# Designing a minibinder for a DUF58 domain-containing protein

The target is a DUF58 domain-containing protein from Planctomycetota.

Target sequence: MKAASEPALDGLFDADFLESVQHLRVIARRVAPRGRFAEQRSRDRGHGLEFQDYRPYVAGDDLRAIDWTVYRRLGRVFLRLFEELEDLPVYLLPDVSRSLWLEDPPRVRAGLQCALALGAISLGHHDSVGLFPFSDDVATLLRPQAGKARLYNLADRLTEVERGGVTDLRRSLSRFGALGLREGLAVVISDFFDPGGLAAVTEALRGVRHRLLLVQLVRGTDRTPAAMDGDLRLVDCETAEVQDVSVTPAVLERYRDAYDRFADGLQSFARSRGAGLLAVDVERQIVPQLAELFEQGRFTV

Starting binder sequence: GKFEYVTRVDDHLIRVIIESDDDDDDDDDDAFDEAWFAVQTELAKLQSSLKENGNDEEIFEKKFKEIQEILKGKNITLELV

All structures here are computed models, and the binding outcomes drawn from them are predictions, not measurements.

## Trial 1

Problem: Would F3L, Y5I, F37V and K45Y together help or hurt the predicted interaction with the target?

Solution: Hurt, badly. In the baseline, here the starting design, binder Phe3 and Tyr5 lie against target Tyr152, Phe37 covers target Leu18, Val21, Gln22, Arg25 and Leu151, and Lys45 pairs with target Glu19. The variant cannot be placed reliably. Losing these rings and a salt bridge plausibly weakens the fit, but no substitution can be singled out.

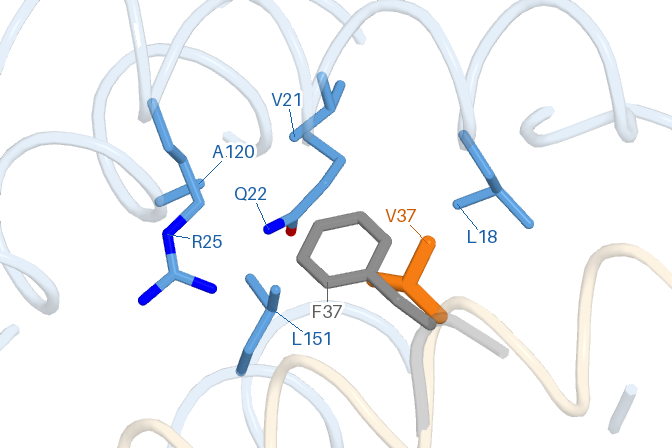
F37V near target Leu18, Val21 and Leu151, with the old side chain gray, the new one orange and target residues blue. The close-ups each come from a single predicted structure, whose polar contacts are dashed; the discussion ignores those that don't recur across predictions.

## Trial 2

Problem: Evaluate the combined effect of F32K, W36F, F37T and A38I on predicted affinity.

Solution: It decreases sharply. On the baseline's helix, Phe32 rests against target Lys148, Trp36 and Phe37 flank target Leu151, and Ala38 makes no lasting contact. No dependable complex emerges. A lysine facing a lysine, or less hydrophobic coverage overall, could be responsible.

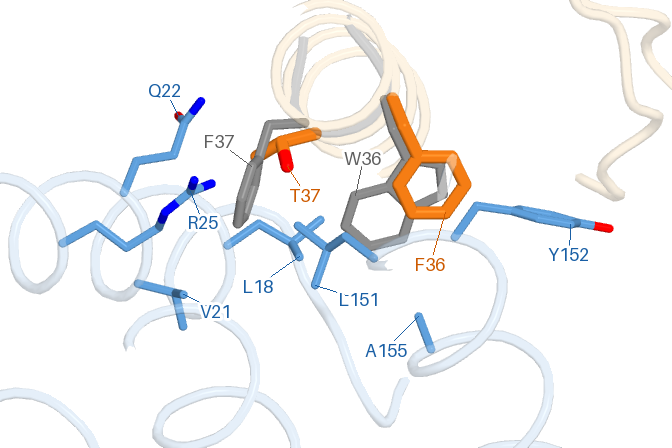
W36F and F37T, overlaid on the earlier pose, near target Leu18, Leu151 and Tyr152.

## Trial 3

Problem: Is predicted binding worse or better with F3K?

Solution: Neither; it is about the same, so the baseline stays. Binder Lys3 gives up the phenylalanine's contacts with target Ala149 and Tyr152, and binder Phe32 leaves target Lys148. These contacts appear dispensable in this design.

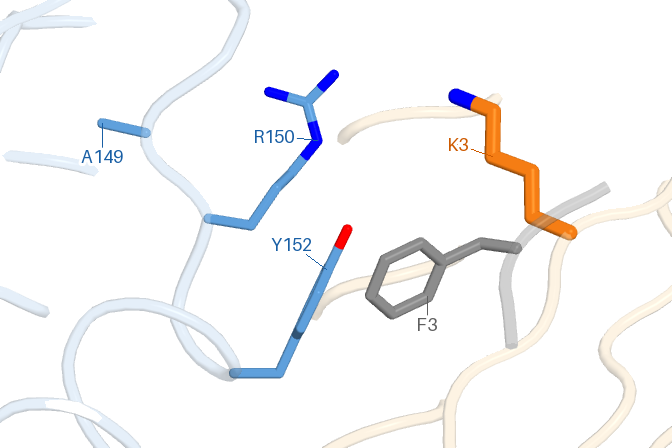
F3K near target Ala149, Arg150 and Tyr152.

## Trial 4

Problem: What do F3Y, Y5A, D29E and T41S do to predicted affinity?

Solution: They lower it greatly. In the baseline, Phe3 and Tyr5 meet target Tyr152, Asp29 pairs with target Arg150, and Thr41 touches target Glu19. Three substitutions are conservative, while Y5A removes a whole ring. That makes it a suspect, but the variant's position is too uncertain to show what fails.

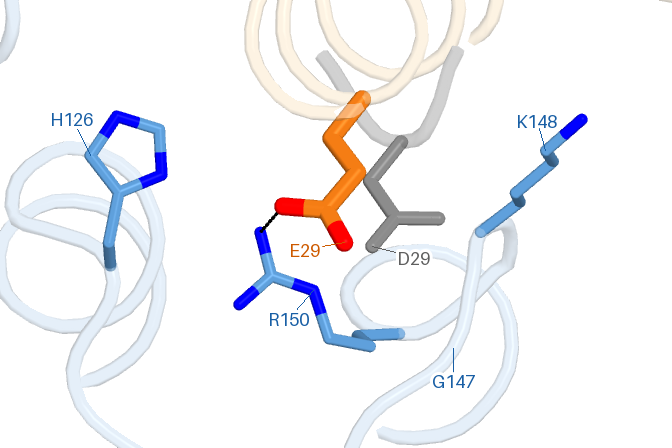
D29E near target Lys148 and Arg150.

## Trial 5

Problem: Would E34P help or hurt the modelled interaction?

Solution: Hurt, severely. Binder Glu34 forms a salt bridge with target Arg25, and with proline there is no trustworthy binding arrangement. Proline lacks both the charge and the backbone amide hydrogen that a helix needs. Distortion of the binding helix is the likely cause.

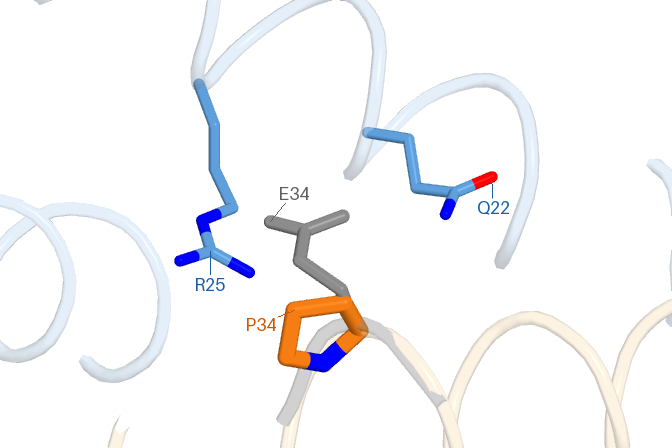
E34P, overlaid on the earlier pose, near target Gln22 and Arg25.

## Trial 6

Problem: Evaluate the effect of F37L on predicted affinity.

Solution: It increases, and this variant becomes the baseline. Binder Leu37 keeps contact with target Val21, Gln22 and Leu151 but no longer reaches Leu18 or Arg25. Binder Asp30 gains a salt bridge to target Arg25, and binder Thr41 a hydrogen bond to target Gln22. In exchange, binder Asp29 releases target Arg150 and binder Trp36 leaves target Leu18. The smaller, still hydrophobic leucine may let the helix settle more comfortably.

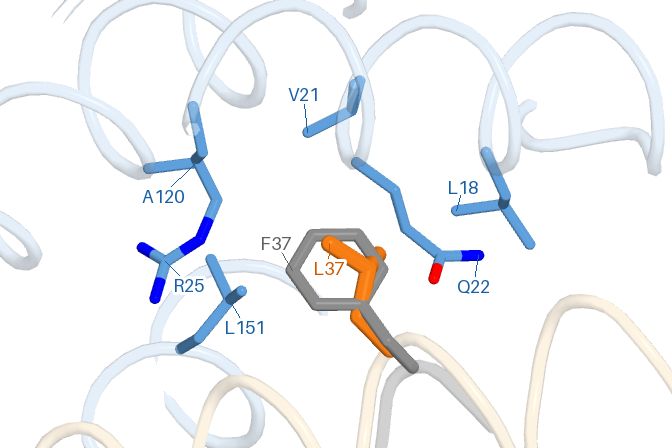
F37L near target Val21, Gln22 and Leu151.

## Trial 7

Problem: Is predicted binding worse or better with F3I, D30E, F32Y and E34Y?

Solution: Much worse. Binder Ile3 keeps target Ala149 but loses Tyr152, while binder Tyr32 preserves the contact with target Lys148. Binder Glu30 pairs only with target Arg29, whereas aspartate also held Arg25. Binder Tyr34 leans on target Arg25 and hydrogen-bonds to Arg29, both only grazed by glutamate. Weaker charge pairing around Arg25 may contribute, though the substitutions are not separated.

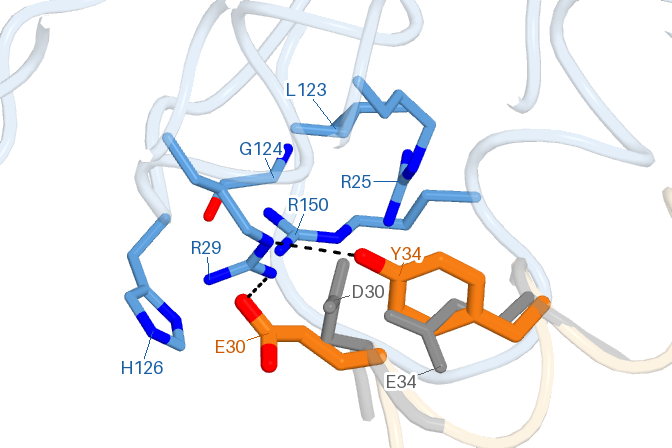
D30E and E34Y near target Arg25 and Arg29.

## Trial 8

Problem: What does D26Y do to predicted affinity?

Solution: Nothing meaningful; the baseline stays. Binder Asp26 touches target His126, and the tyrosine finds no lasting partner. That contact apparently contributes little.

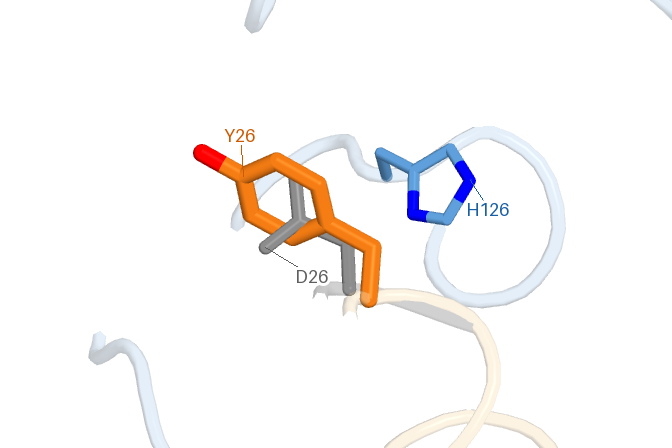
D26Y near target His126.

## Trial 9

Problem: Would D23E, D27N, D30N and T41R help or hurt the predicted interaction?

Solution: Hurt, considerably. Binder residue 23 remains clear of the target, Asn27 just brushes target His126, and Arg41 keeps threonine's contacts with target Glu19 and Gln22. Binder Asn30 trades salt bridges to target Arg25 and Arg29 for a hydrogen bond to His126. Together these changes make the binder less negative, which probably suits this arginine-rich surface poorly.

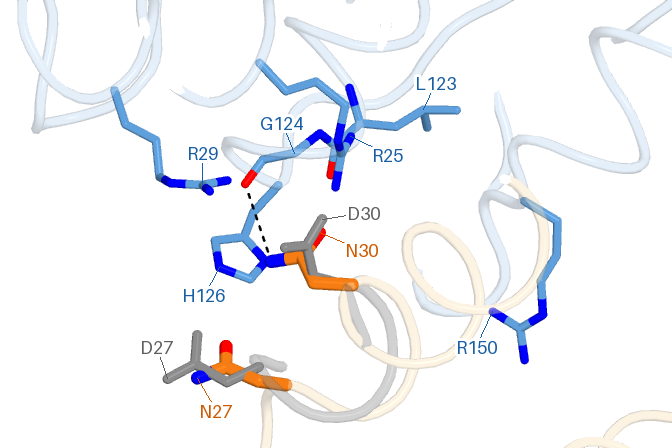
D30N and D27N near target Arg25, Arg29 and His126.

## Trial 10

Problem: Evaluate the effect of E34M on predicted affinity.

Solution: There is no discernible effect, and the baseline stays. Binder Glu34 now only skims target Arg25 and Arg29, so there is little to lose. Methionine lies against target Gln22 and Arg25, and binder Asp33 picks up a salt bridge to that arginine, perhaps offsetting the missing charge. Tolerance of a neutral residue here also suggests that proline's problem is its backbone.

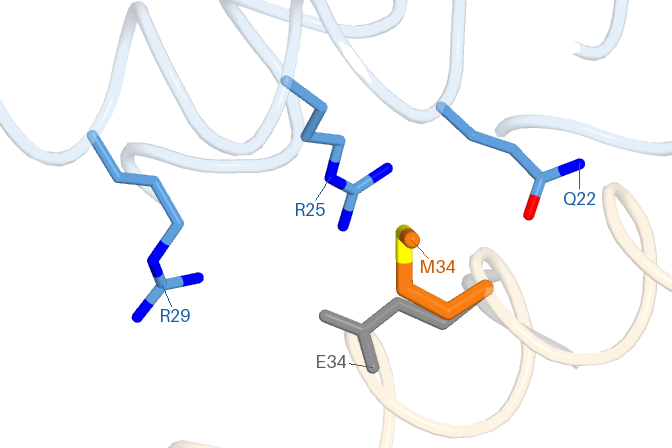
E34M near target Gln22, Arg25 and Arg29.

## Trial 11

Problem: Is predicted binding worse or better with W36V?

Solution: Far worse. Binder Trp36 spans target Met1, Leu151, Tyr152 and Ala155, while valine reaches only Tyr152. Binder Phe3 also loses target Tyr152, and a new contact between binder Thr41 and target Leu18 does not compensate. Valine is probably too small for this hydrophobic patch, and its branched shape is less favorable in a helix.

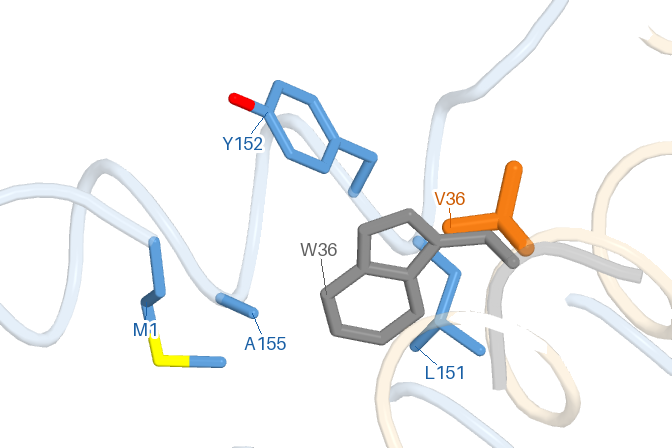
W36V near target Met1, Leu151, Tyr152 and Ala155.

## Trial 12

Problem: What does E34D do to predicted affinity?

Solution: It raises it, giving a new baseline. Binder Asp34 forms salt bridges with target Arg25 and Arg29, which glutamate hardly engaged. Binder Asp30 shifts from those arginines to target Arg150, which binder Asp29 now touches too. The shorter side chain seems to place the same charge better, letting the acids share out the target's arginines.

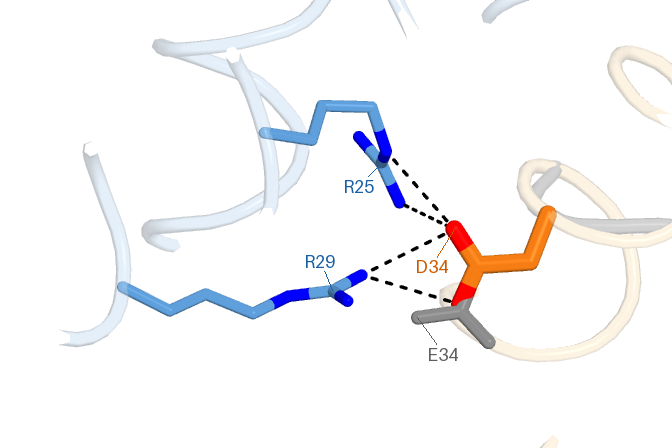
E34D near target Arg25 and Arg29.

## Trial 13

Problem: Would D11K, F32D, L37F and T41F help or hurt the modelled interaction?

Solution: Hurt, markedly. In the baseline, Asp11 has no regular target partner, Phe32 lies along target Lys148, Leu37 meets target Val21, Gln22 and Leu151, and Thr41 hydrogen-bonds to target Gln22. The variant has no convincing placement. Undoing F37L probably costs something, and rings at both 37 and 41 may crowd the interface, but the individual effects are unresolved.

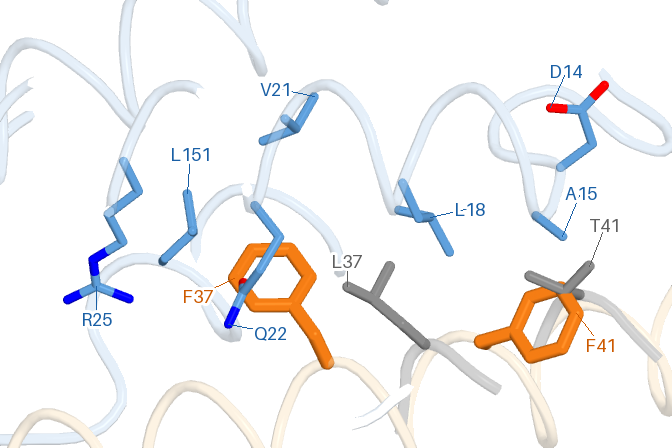
L37F and T41F near target Leu18, Val21 and Gln22.

## Trial 14

Problem: Evaluate the combined effect of K2E, V6E, F32Y and W36F on predicted affinity.

Solution: It increases, and all four enter the baseline. Binder Glu2 makes a backbone hydrogen bond to target Lys148, which Lys2 scarcely reached. Binder Glu6 bonds backbone to backbone with target Met1, where valine had no stable contact. Binder Tyr32 stays against target Lys148, now joined by binder Phe3, and binder Phe36 covers the same residues as tryptophan.

Added negative charge may help, but no substitution earns the credit alone. W36F and F32Y also appear in losing trials 2 and 7, respectively, so a group's result need not describe each member.

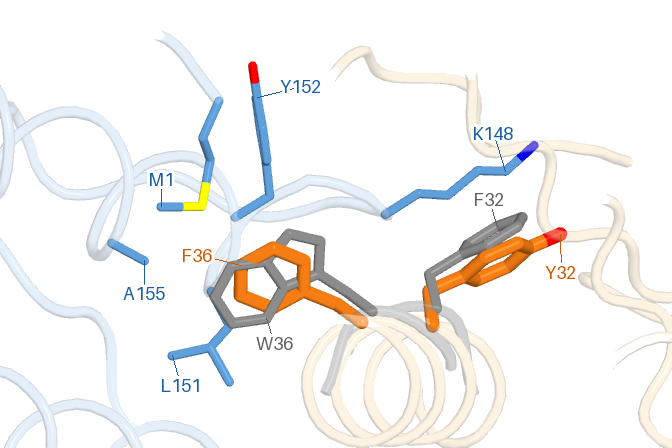
W36F and F32Y near target Lys148, Leu151 and Tyr152.

## Trial 15

Problem: Is predicted binding worse or better with D23F, D29Q, D33H and F36N?

Solution: Much worse. Binder Phe23 loses the salt bridge that Asp23 makes in this baseline to target Lys148, while binder Gln29 keeps aspartate's backbone contact with target Gly147. Binder His33 touches target Leu123, Lys148, Arg150 and Leu151, but forfeits salt bridges to Arg25 and Arg150 and a hydrogen bond to the Leu151 backbone. Binder Asn36 bonds to the target Lys148 backbone, yet keeps only Tyr152 of the hydrophobic patch.

Binder Asp30 also releases target Arg150, and binder Arg8 replaces Glu6 beside target Met1. Lost charge and lost hydrophobic coverage probably both matter.

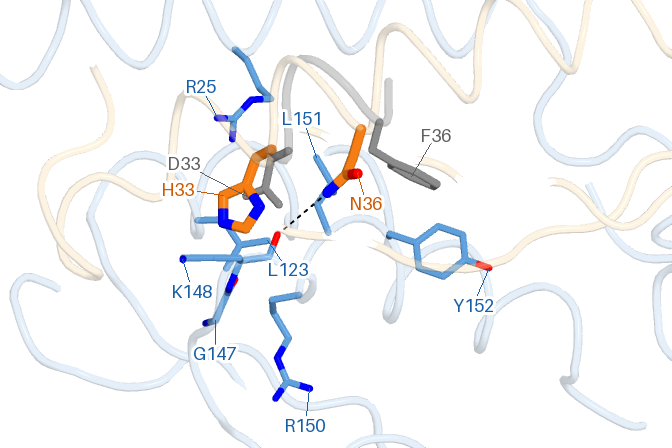
D33H and F36N near target Arg25, Arg150, Leu151 and Tyr152.

## The final design

The best design comes from trial 14 and carries K2E, V6E, F32Y, E34D, W36F and F37L. It is predicted to bind far better than the starting design, with a confidently modelled interface.

Final binder sequence: GEFEYETRVDDHLIRVIIESDDDDDDDDDDAYDDAFLAVQTELAKLQSSLKENGNDEEIFEKKFKEIQEILKGKNITLELV

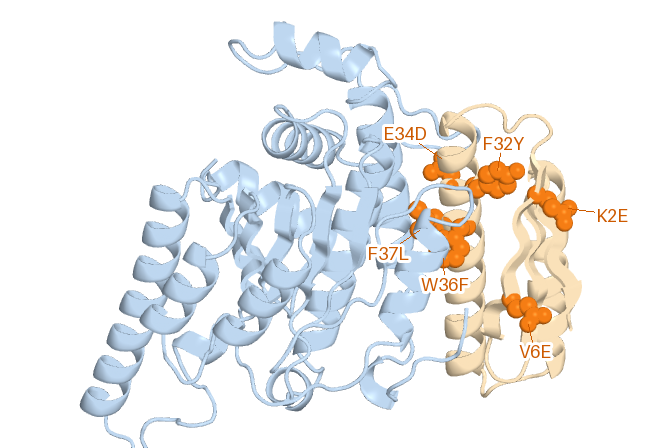
The final complex, with the target pale blue, the binder pale orange and side chains that differ from the start as orange spheres.

## What this target wants

The predictions favor a binder helix with a hydrophobic center. Position 36 suits an aromatic ring, phenylalanine or tryptophan, over target Met1, Leu151, Tyr152 and Ala155. Position 37 does better with leucine than phenylalanine against target Val21, Gln22 and Leu151. Alongside, the best design keeps a ring at 32 against target Lys148 and a threonine at 41 bonded to target Gln22.

Next to that center, the models favor short acidic side chains: binder Asp30 and Asp33 facing target Arg25 and Arg150, and binder Asp34 facing target Arg25 and Arg29. Only Asp34's advantage is shown by a single substitution. The binder's first strand adds backbone hydrogen bonds through Glu2 and Glu6 and holds Tyr5 against target Tyr152, while positions 3 and 26 each tolerate a very different residue.

The predictions argue against proline at binder position 34 and a small side chain at 36. Less directly, they also disfavor shrinking 37 below leucine or removing several acids that face the target's basic residues.